The target is a bacterial protein from the Bacteroidota/Chlorobiota group, annotated as containing the N-terminal domain of the co-chaperone DjlA. The sequence here may be just one domain of it.

Target sequence: MEINQFTKDEKLALVGLIEHLLMADNVVSYEETEALRNVVSELGEHDYRSLIHDYKSIIENIDSFKQFLMNIERQEAREVIYGTLFEIAEADFFDENESELLDWLAKEWDLDISINKDETSI

The site lies across helices and neighbouring loops, and mixes acidic side chains with hydrophobic ones. Our binder is a 125-residue nanobody with the usual recognition loops, CDR1, CDR2 and CDR3.

Starting nanobody: QVQLVESGGGLVQAGGSLRLACIASGRTFLFGPKAWFRQAPGKEREFVAAISWTSWTKYYGESVKGRFTISRDNAKNTVYLQMNRLKPEDTAVYFCAAYRKRRGRRDVDEDEMFWGQGTQVTVSS

A model of the two together, with the target as the first chain:
Amino acid sequence: MEINQFTKDEKLALVGLIEHLLMADNVVSYEETEALRNVVSELGEHDYRSLIHDYKSIIENIDSFKQFLMNIERQEAREVIYGTLFEIAEADFFDENESELLDWLAKEWDLDISINKDETSI
Amino acid sequence: QVQLVESGGGLVQAGGSLRLACIASGRTFLFGPKAWFRQAPGKEREFVAAISWTSWTKYYGESVKGRFTISRDNAKNTVYLQMNRLKPEDTAVYFCAAYRKRRGRRDVDEDEMFWGQGTQVTVSS
């Protein structure tokens, strides 16, 4: 499944998560993240900026953002969103709060939550 | 429990094509990169190709660049290696590999890699 097949809400979830996790501290370097450049290319620069605007106008706090994310129901889209975030973030260190959001999201979306459990469950 | 199962190997004439598949079971390493390696008798294991979760980043060994294409279907937990214009020197056991990912880490230790059983590819002259 490709990003151009996403609904607007699925695109907004992806872009909102990128903004929340990667752009909030103004330390993220676009030139070092090939995956982020590809997201912008797939959406188009104009649509990417429009989605950022929509995210900022709709999402007032972490709780409202979490409620919005719970409304993303298509499992294939959830997997693409989360895997894309994981790839973008691979070179960066998340703080404790950002890691907690990602762990919460993996559980809420029934994703690869058992990475360590599968390892221990053998 | 992580398990990688390769298939699609066999005997093919030089100039021919084969398509390998690697099916991952379990949810561990779902979002990690996957790779193909190969090992000819009496030689060290050689990197062939790698692909990121998104498929946006692909890497190829110099000996296969332009002839082999790596792809993945994440809905099926499957990675493919399309091998075209095969040569006798491509004869080897081909292994699928998965990396155990850690958030905030960019390097991969060898102890963090998991391997399939391998599939034999034999290219006759």
């Amino acid at each position: 499944m490709e990003i151009n097949q996403f609904t607007k809400d699925e695109k907004l979830a992806l872009v909102g998560l990128i903004e929340h996790l990667l752009m909030a501290d103004n330390v993220v370097s676009y030139e070092e993240t090939e995956a982020l450049r590809n997201v912008v290319s797939e959406l188009g620069e104009h649509d990417y900026r429009s989605l950022i605007h929509d995210y900022k106008s709709i999402i007032e706090n972490i709780d409202s953002f979490k409620q919005f994310l719970m409304n993303i129901e298509r499992q294939e889209a959830r997997e693409v969103i989360y895997g894309t975030l994981f790839e973008i973030a691979e070179a960066d260190f998340f703080d404790e709060n950002e890691s907690e959001l990602l762990d919460w999201l993996a559980k809420e979306w029934d994703l690869d939550i058992s990475i360590n459990k599968d390892e221990t469950s053998i | 429990q992580v398990q990688l199962v390769e298939s699609g190997g066999g005997l093919v004439q030089a100039g021919g094509s084969l398509r390998l598949a690697c099916i991952a079971s379990g949810r561990t390493f779902l979002f990690g990169p996957k790779a193909w390696f190969r090992q000819a008798p009496g030689k060290e294991r050689e990197f062939v190709a790698a692909i990121s979760w998104t498929s946006w980043t692909k890497y190829y060994g110099e000996s296969v660049k332009g002839r082999f294409t790596i792809s993945r279907d994440n809905a099926k937990n499957t990675v493919y290696l399309q091998m075209n214009r095969l040569k006798p020197e491509d004869t080897a056991v081909y292994f699928c590999a998965a990396y155990r990912k850690r958030r905030g880490r960019r390097d991969v230790d060898e102890d963090e890699m998991f391997w399939g059983q391998g599939t034999q590819v034999t290219v006759s002259s």

Residues are numbered sequentially along each chain, not by an antibody scheme. Nothing here has been made or tested; all structures and binding effects are computed. Every swap is in the binder, and each mutant is compared with the parent sequence, the best design so far. At the outset, the nanobody has no reliably modelled position on the target.

## Mutant 1: R100→S

R100 sits in CDR3, with no contacts we can yet assign. Does R100→S enhance binding?

Prediction: No, binding is essentially unaltered. Serine removes a long, positive side chain, but the nanobody's placement remains uncertain. The parent stays.

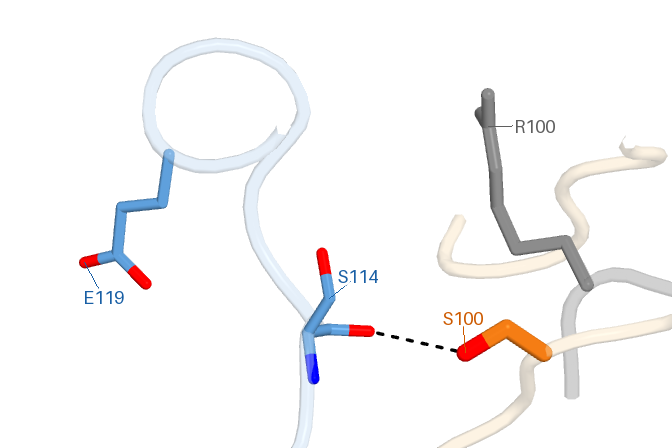
R100→S near target S114 and E119, with the old side chain gray, the new one orange and target residues blue. In every panel, a dashed line is a polar contact in that particular model; a bond that most other predictions lack is treated as absent in the text.

## Mutant 2: R105→K

R105, also in CDR3, likewise has no established partner. How does R105→K change binding?

Prediction: It leaves binding about as is. Lysine keeps the charge, and no dependable pose emerges. We keep arginine.

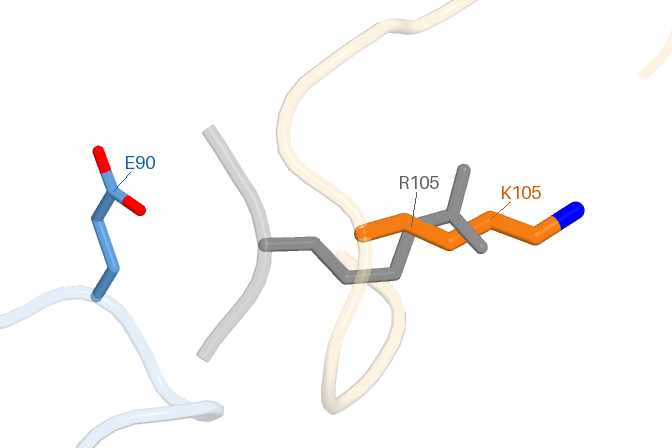
R105→K with target E90.

## Mutant 3: F31→L/S52→H/F114→W

These swaps fall in CDR1, CDR2 and CDR3 respectively, at positions whose contacts are still unknown. Which binds more tightly, mutant or parent?

Prediction: The parent does. Neither docks convincingly, so contacts cannot explain the decline or single out a swap. All three are dropped.

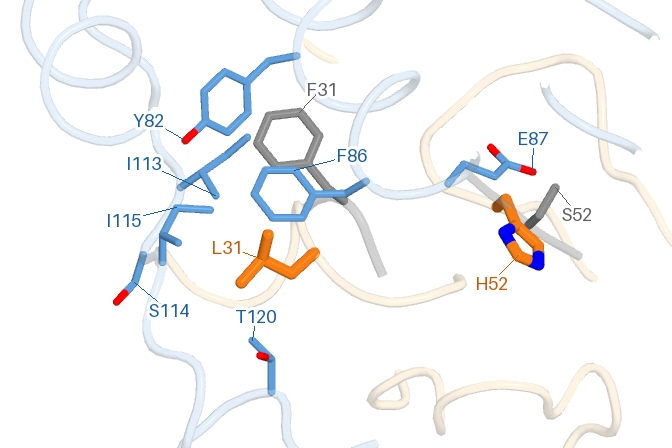
F31→L/S52→H with target Y82, F86, E87, I113, S114, I115 and T120.

## Mutant 4: R103→H

Binder R103 is another CDR3 arginine without a defined contact. Does R103→H enhance binding?

Prediction: No, binding hardly changes. Histidine is shorter and mostly neutral, but with the pose still unresolved we learn little about this position. The parent stands.

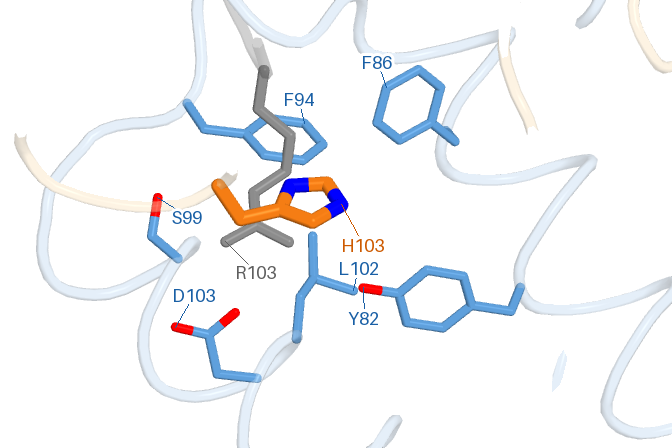
R103→H, with the old binder laid onto the new pose, near target Y82, F86, F94, S99, L102 and D103.

## Mutant 5: G32→D

G32, in CDR1, has no side chain and no assignable contact. What does G32→D do to binding?

Prediction: It boosts binding. A credible pose now appears, although D32 only grazes target F86. So light a touch hardly explains the gain; perhaps replacing flexible glycine steadies the loop. This mutant becomes the parent.

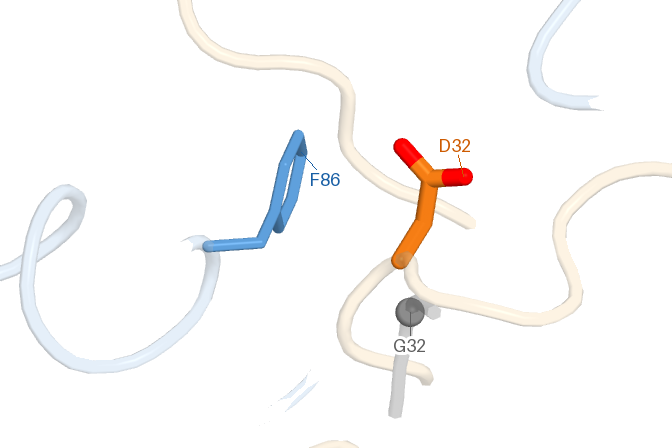
G32→D with target F86.

## Mutant 6: F31→A

Next door in CDR1, F31 rests against target E79, Y82, G83 and I113. Which holds the target more tightly, F31→A or the parent?

Prediction: The parent, by far. The mutant loses its defined pose. A methyl group presumably cannot fill the space where the ring bridges a target helix and loop. We keep F31.

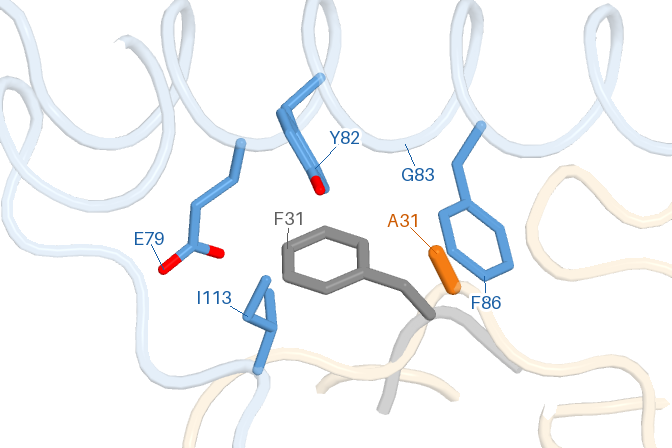
F31→A laid onto the earlier pose, with target E79, Y82, G83, F86 and I113.

## Mutant 7: W53→R

In CDR2, W53 lies against target E79, V80 and G83, and makes a backbone hydrogen bond to target E87. Does W53→R enhance binding?

Prediction: No, it sharply reduces binding. The docking becomes unreliable. Despite the nearby acids, the surface at V80 and G83 probably suits a nonpolar ring better than a flexible, charged chain. The swap is discarded.

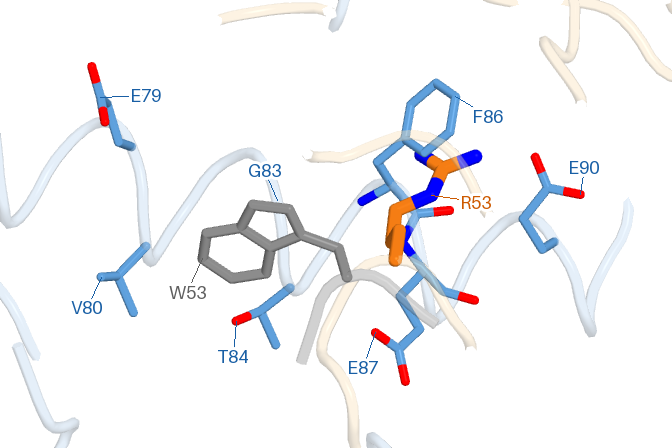
W53→R laid onto the earlier pose, with target E79, V80, G83, T84, F86, E87 and E90.

## Mutant 8: S52→T/E112→D

S52, in CDR2, both touches and hydrogen-bonds to target E87. Binder E112, in CDR3, has no lasting contact. How does this pair change binding?

Prediction: It boosts binding. T52 keeps both interactions with E87, while binder D112 still has no steady partner. Elsewhere, binder T57 meets target E34, and binder R103 hydrogen-bonds to target S99. Threonine may hold the hydroxyl more firmly in place, but we cannot separate the swaps. Both carry forward.

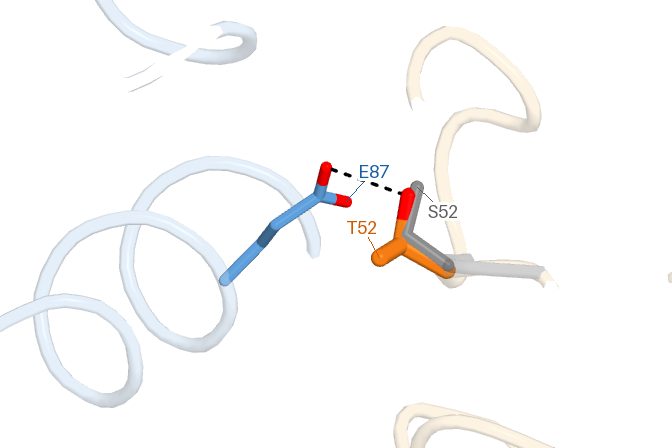
S52→T with target E87.

## Mutant 9: R27→H/F31→Y/F114→Y

In CDR1, R27 forms a salt bridge with target E79 and touches target D112, while F31 occupies its patch around target Y82. In CDR3, F114 leans on target I115. Does mutant or parent bind more tightly?

Prediction: The parent, by a wide margin. No trustworthy pose survives. Histidine likely gives up the salt bridge, and each tyrosine brings a hydroxyl into a largely nonpolar contact. Any of these could be responsible, and none is kept.

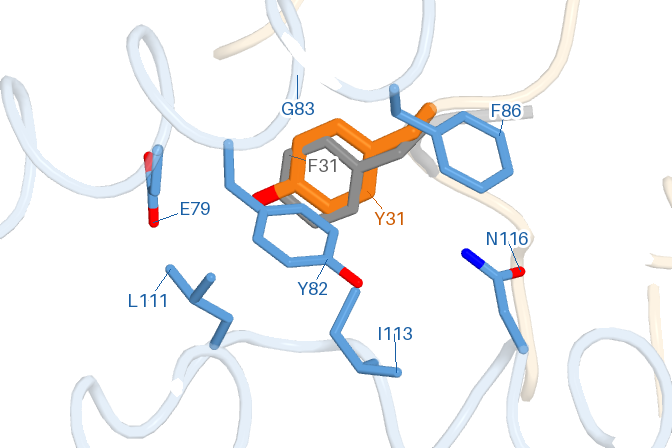
F31→Y with target E79, Y82, G83, F86, L111, I113 and N116.

## Mutant 10: F31→G/D111→V/F114→L

Binder F31 and F114 make the same ring contacts, and D111, in CDR3, has no regular partner. Do these swaps enhance binding?

Prediction: No, they greatly reduce it. The nanobody can no longer be placed with confidence. Given the alanine result, removing the F31 ring could be enough, though the other swaps may contribute. The parent remains.

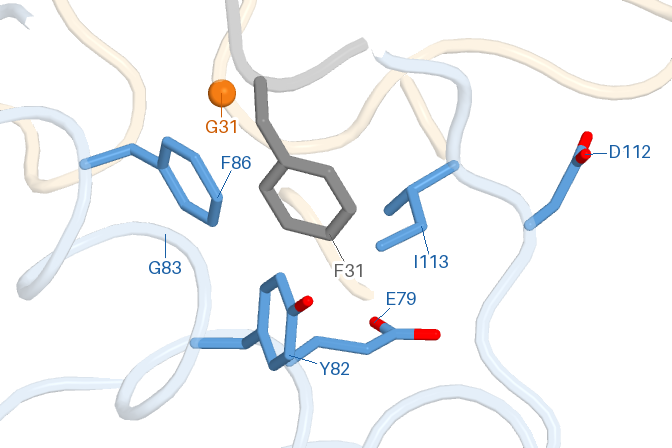
F31→G with target E79, Y82, G83, F86, D112 and I113.

## Mutant 11: R27→Y/T28→S/T57→F

Binder R27 pairs with target E79 and touches target D112. Its neighbour T28 brushes target S114 and I115, and T57, in CDR2, contacts target E34. What happens to binding?

Prediction: It erodes badly. Again the pose dissolves. Losing the salt bridge is one plausible cause and a bulky ring beside E34 another, but neither is isolated. We set all three swaps aside.

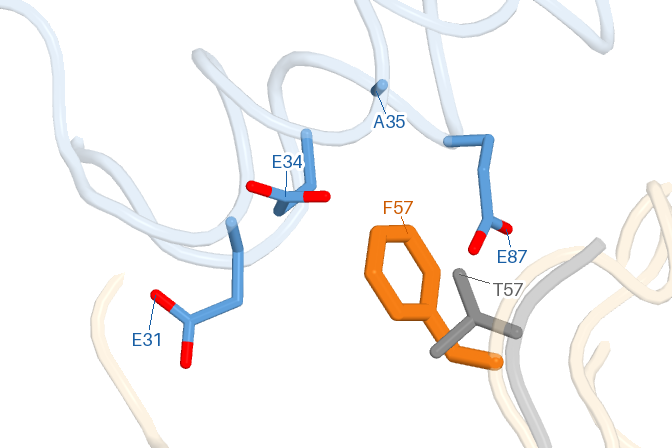
T57→F with target E31, E34, A35 and E87.

## Mutant 12: W53→F

We return to binder W53, lying on target E79, V80 and G83 with its backbone bonded to E87. Which binds more tightly, W53→F or the parent?

Prediction: The mutant, by a large margin. F53 keeps V80, G83 and the backbone bond but releases E79. Binder L30 now meets E79, and binder F31 reaches target L111. Meanwhile binder F29, T57 and R103 lose their packing against target I115, E34 and S99, respectively.

The smaller ring probably lets CDR1 settle closer while preserving the nonpolar face that arginine lacked. This is our new parent.

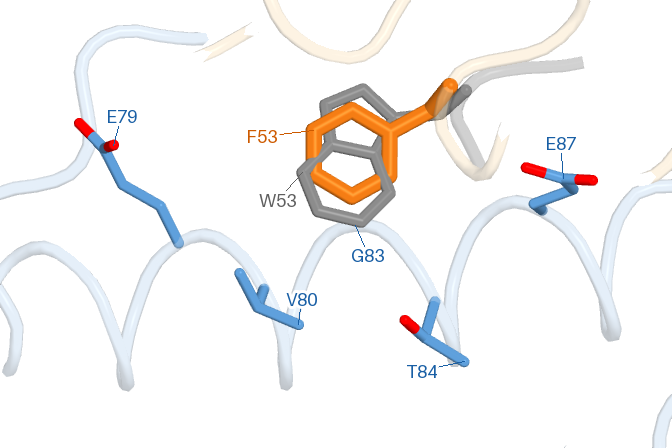
W53→F with target E79, V80, G83, T84 and E87.

## Mutant 13: F31→S/F53→L/R105→K

Binder F31 now contacts target E79, Y82, G83, L111 and I113. Binder F53 covers target V80 and G83, keeping its backbone bond, and R105 just reaches target D92. Does this combination enhance binding?

Prediction: No, binding falls steeply. The pose becomes uncertain. Serine at 31 is a likely cause, echoing alanine, so we cannot judge leucine at 53 or lysine at 105 separately. The parent is retained.

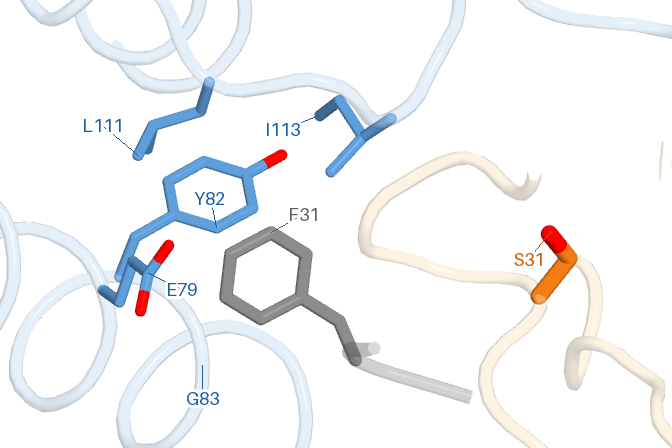
F31→S laid onto the earlier pose, with target E79, Y82, G83, L111 and I113.

## Mutant 14: T57→N/K101→R/M113→F

Binder T57 now only skims target E87. In CDR3, K101 lightly touches target D92, and M113 has no persistent contact. How do these swaps change binding?

Prediction: They boost it. The pose shifts, N57 hydrogen-bonds to target E87, and R101 forms a salt bridge with target E90 while lying against F93. Binder F113 still lacks a steady partner. Elsewhere, binder F29 and R100 settle on target I115, and binder R106 on target F93.

Asparagine's amide can donate to a carboxylate, and arginine's flat, charged tip suits an acid beside an aromatic ring. Both plausibly help, though no swap is isolated. All three carry forward.

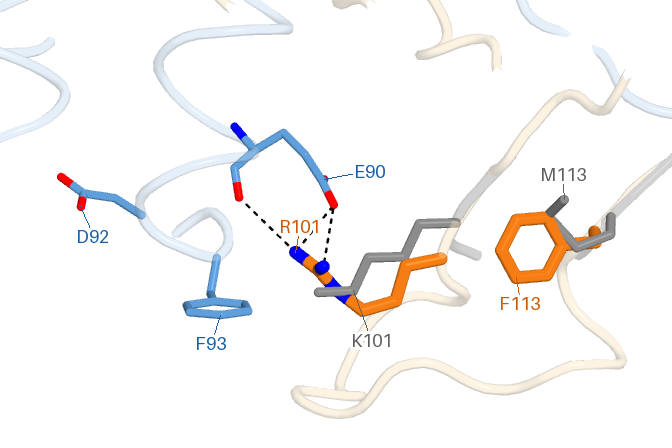
K101→R/M113→F with target E90, D92 and F93.

## Mutant 15: D32→M/K34→R/D111→N

In CDR1, D32 grazes target F86 and K34 has no stable contact. In CDR3, D111 brushes target K117. Which binds more tightly, mutant or parent?

Prediction: The parent does. M32 just touches target I115, while R34 and N111 have no steady partners. Binder R27 and T28 gain contacts with target D112 and I115, respectively. However, binder F29 leaves I115, L30 leaves target E79, and R100 loses its hydrogen bond to the backbone of target I113. This rearrangement seems to cost more than it returns, and the swaps are dropped.

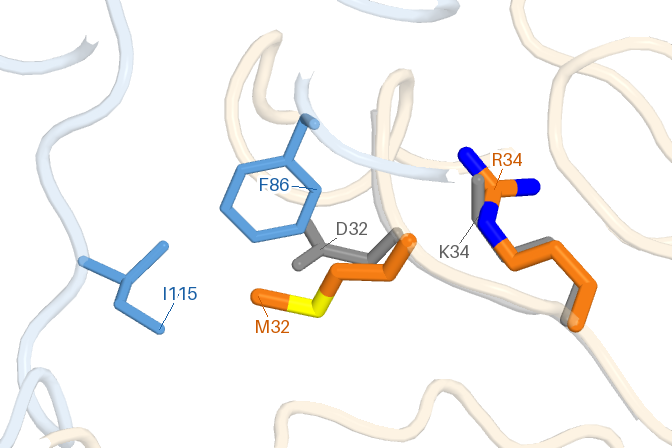
D32→M/K34→R with target F86 and I115.

## What the target wants

The best design is mutant 14, carrying G32→D/S52→T/W53→F/T57→N/K101→R/E112→D/M113→F. It has a confidently modelled interface and is predicted to bind far better than the start.

Final nanobody: QVQLVESGGGLVQAGGSLRLACIASGRTFLFDPKAWFRQAPGKEREFVAAITFTSWNKYYGESVKGRFTISRDNAKNTVYLQMNRLKPEDTAVYFCAAYRRRRGRRDVDEDDFFWGQGTQVTVSS

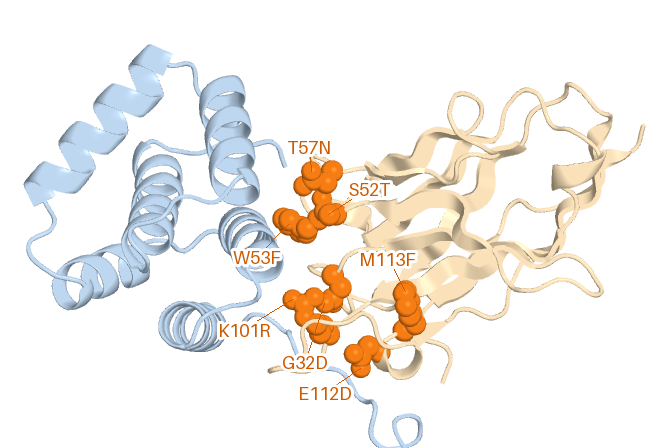
The final complex, with the target pale blue, the binder pale orange and side chains that differ from the start as orange spheres.

The predictions favor an aromatic centre. Binder F31 spans target E79, Y82, G83, F86 and I113, and F53 covers target V80 and G83, where it outperforms tryptophan and arginine. Around them, binder W56 lies on target A35, N38, V39 and T84, L30 on E79, and F29 and F114 on I115. Aspartate is favored over glycine at binder position 32, possibly for loop shape.

They also favor compact hydrogen-bond donors around target E87, supplied by binder T52, T54 and N57. Arginines meet the outlying acids: binder R27 pairs with target E79, R101 with E90 and R103 with D103. Binder R100 bonds to the backbone of target I113, and R101 and R106 rest on target F93. Most of these roles come from the modelled contacts rather than from isolated swaps.

The predictions argue against shrinking binder F31 or putting arginine at position 53. More tentatively, they discourage replacing binder R27 or F114, since every mutant that does so fares worse, though always alongside other swaps.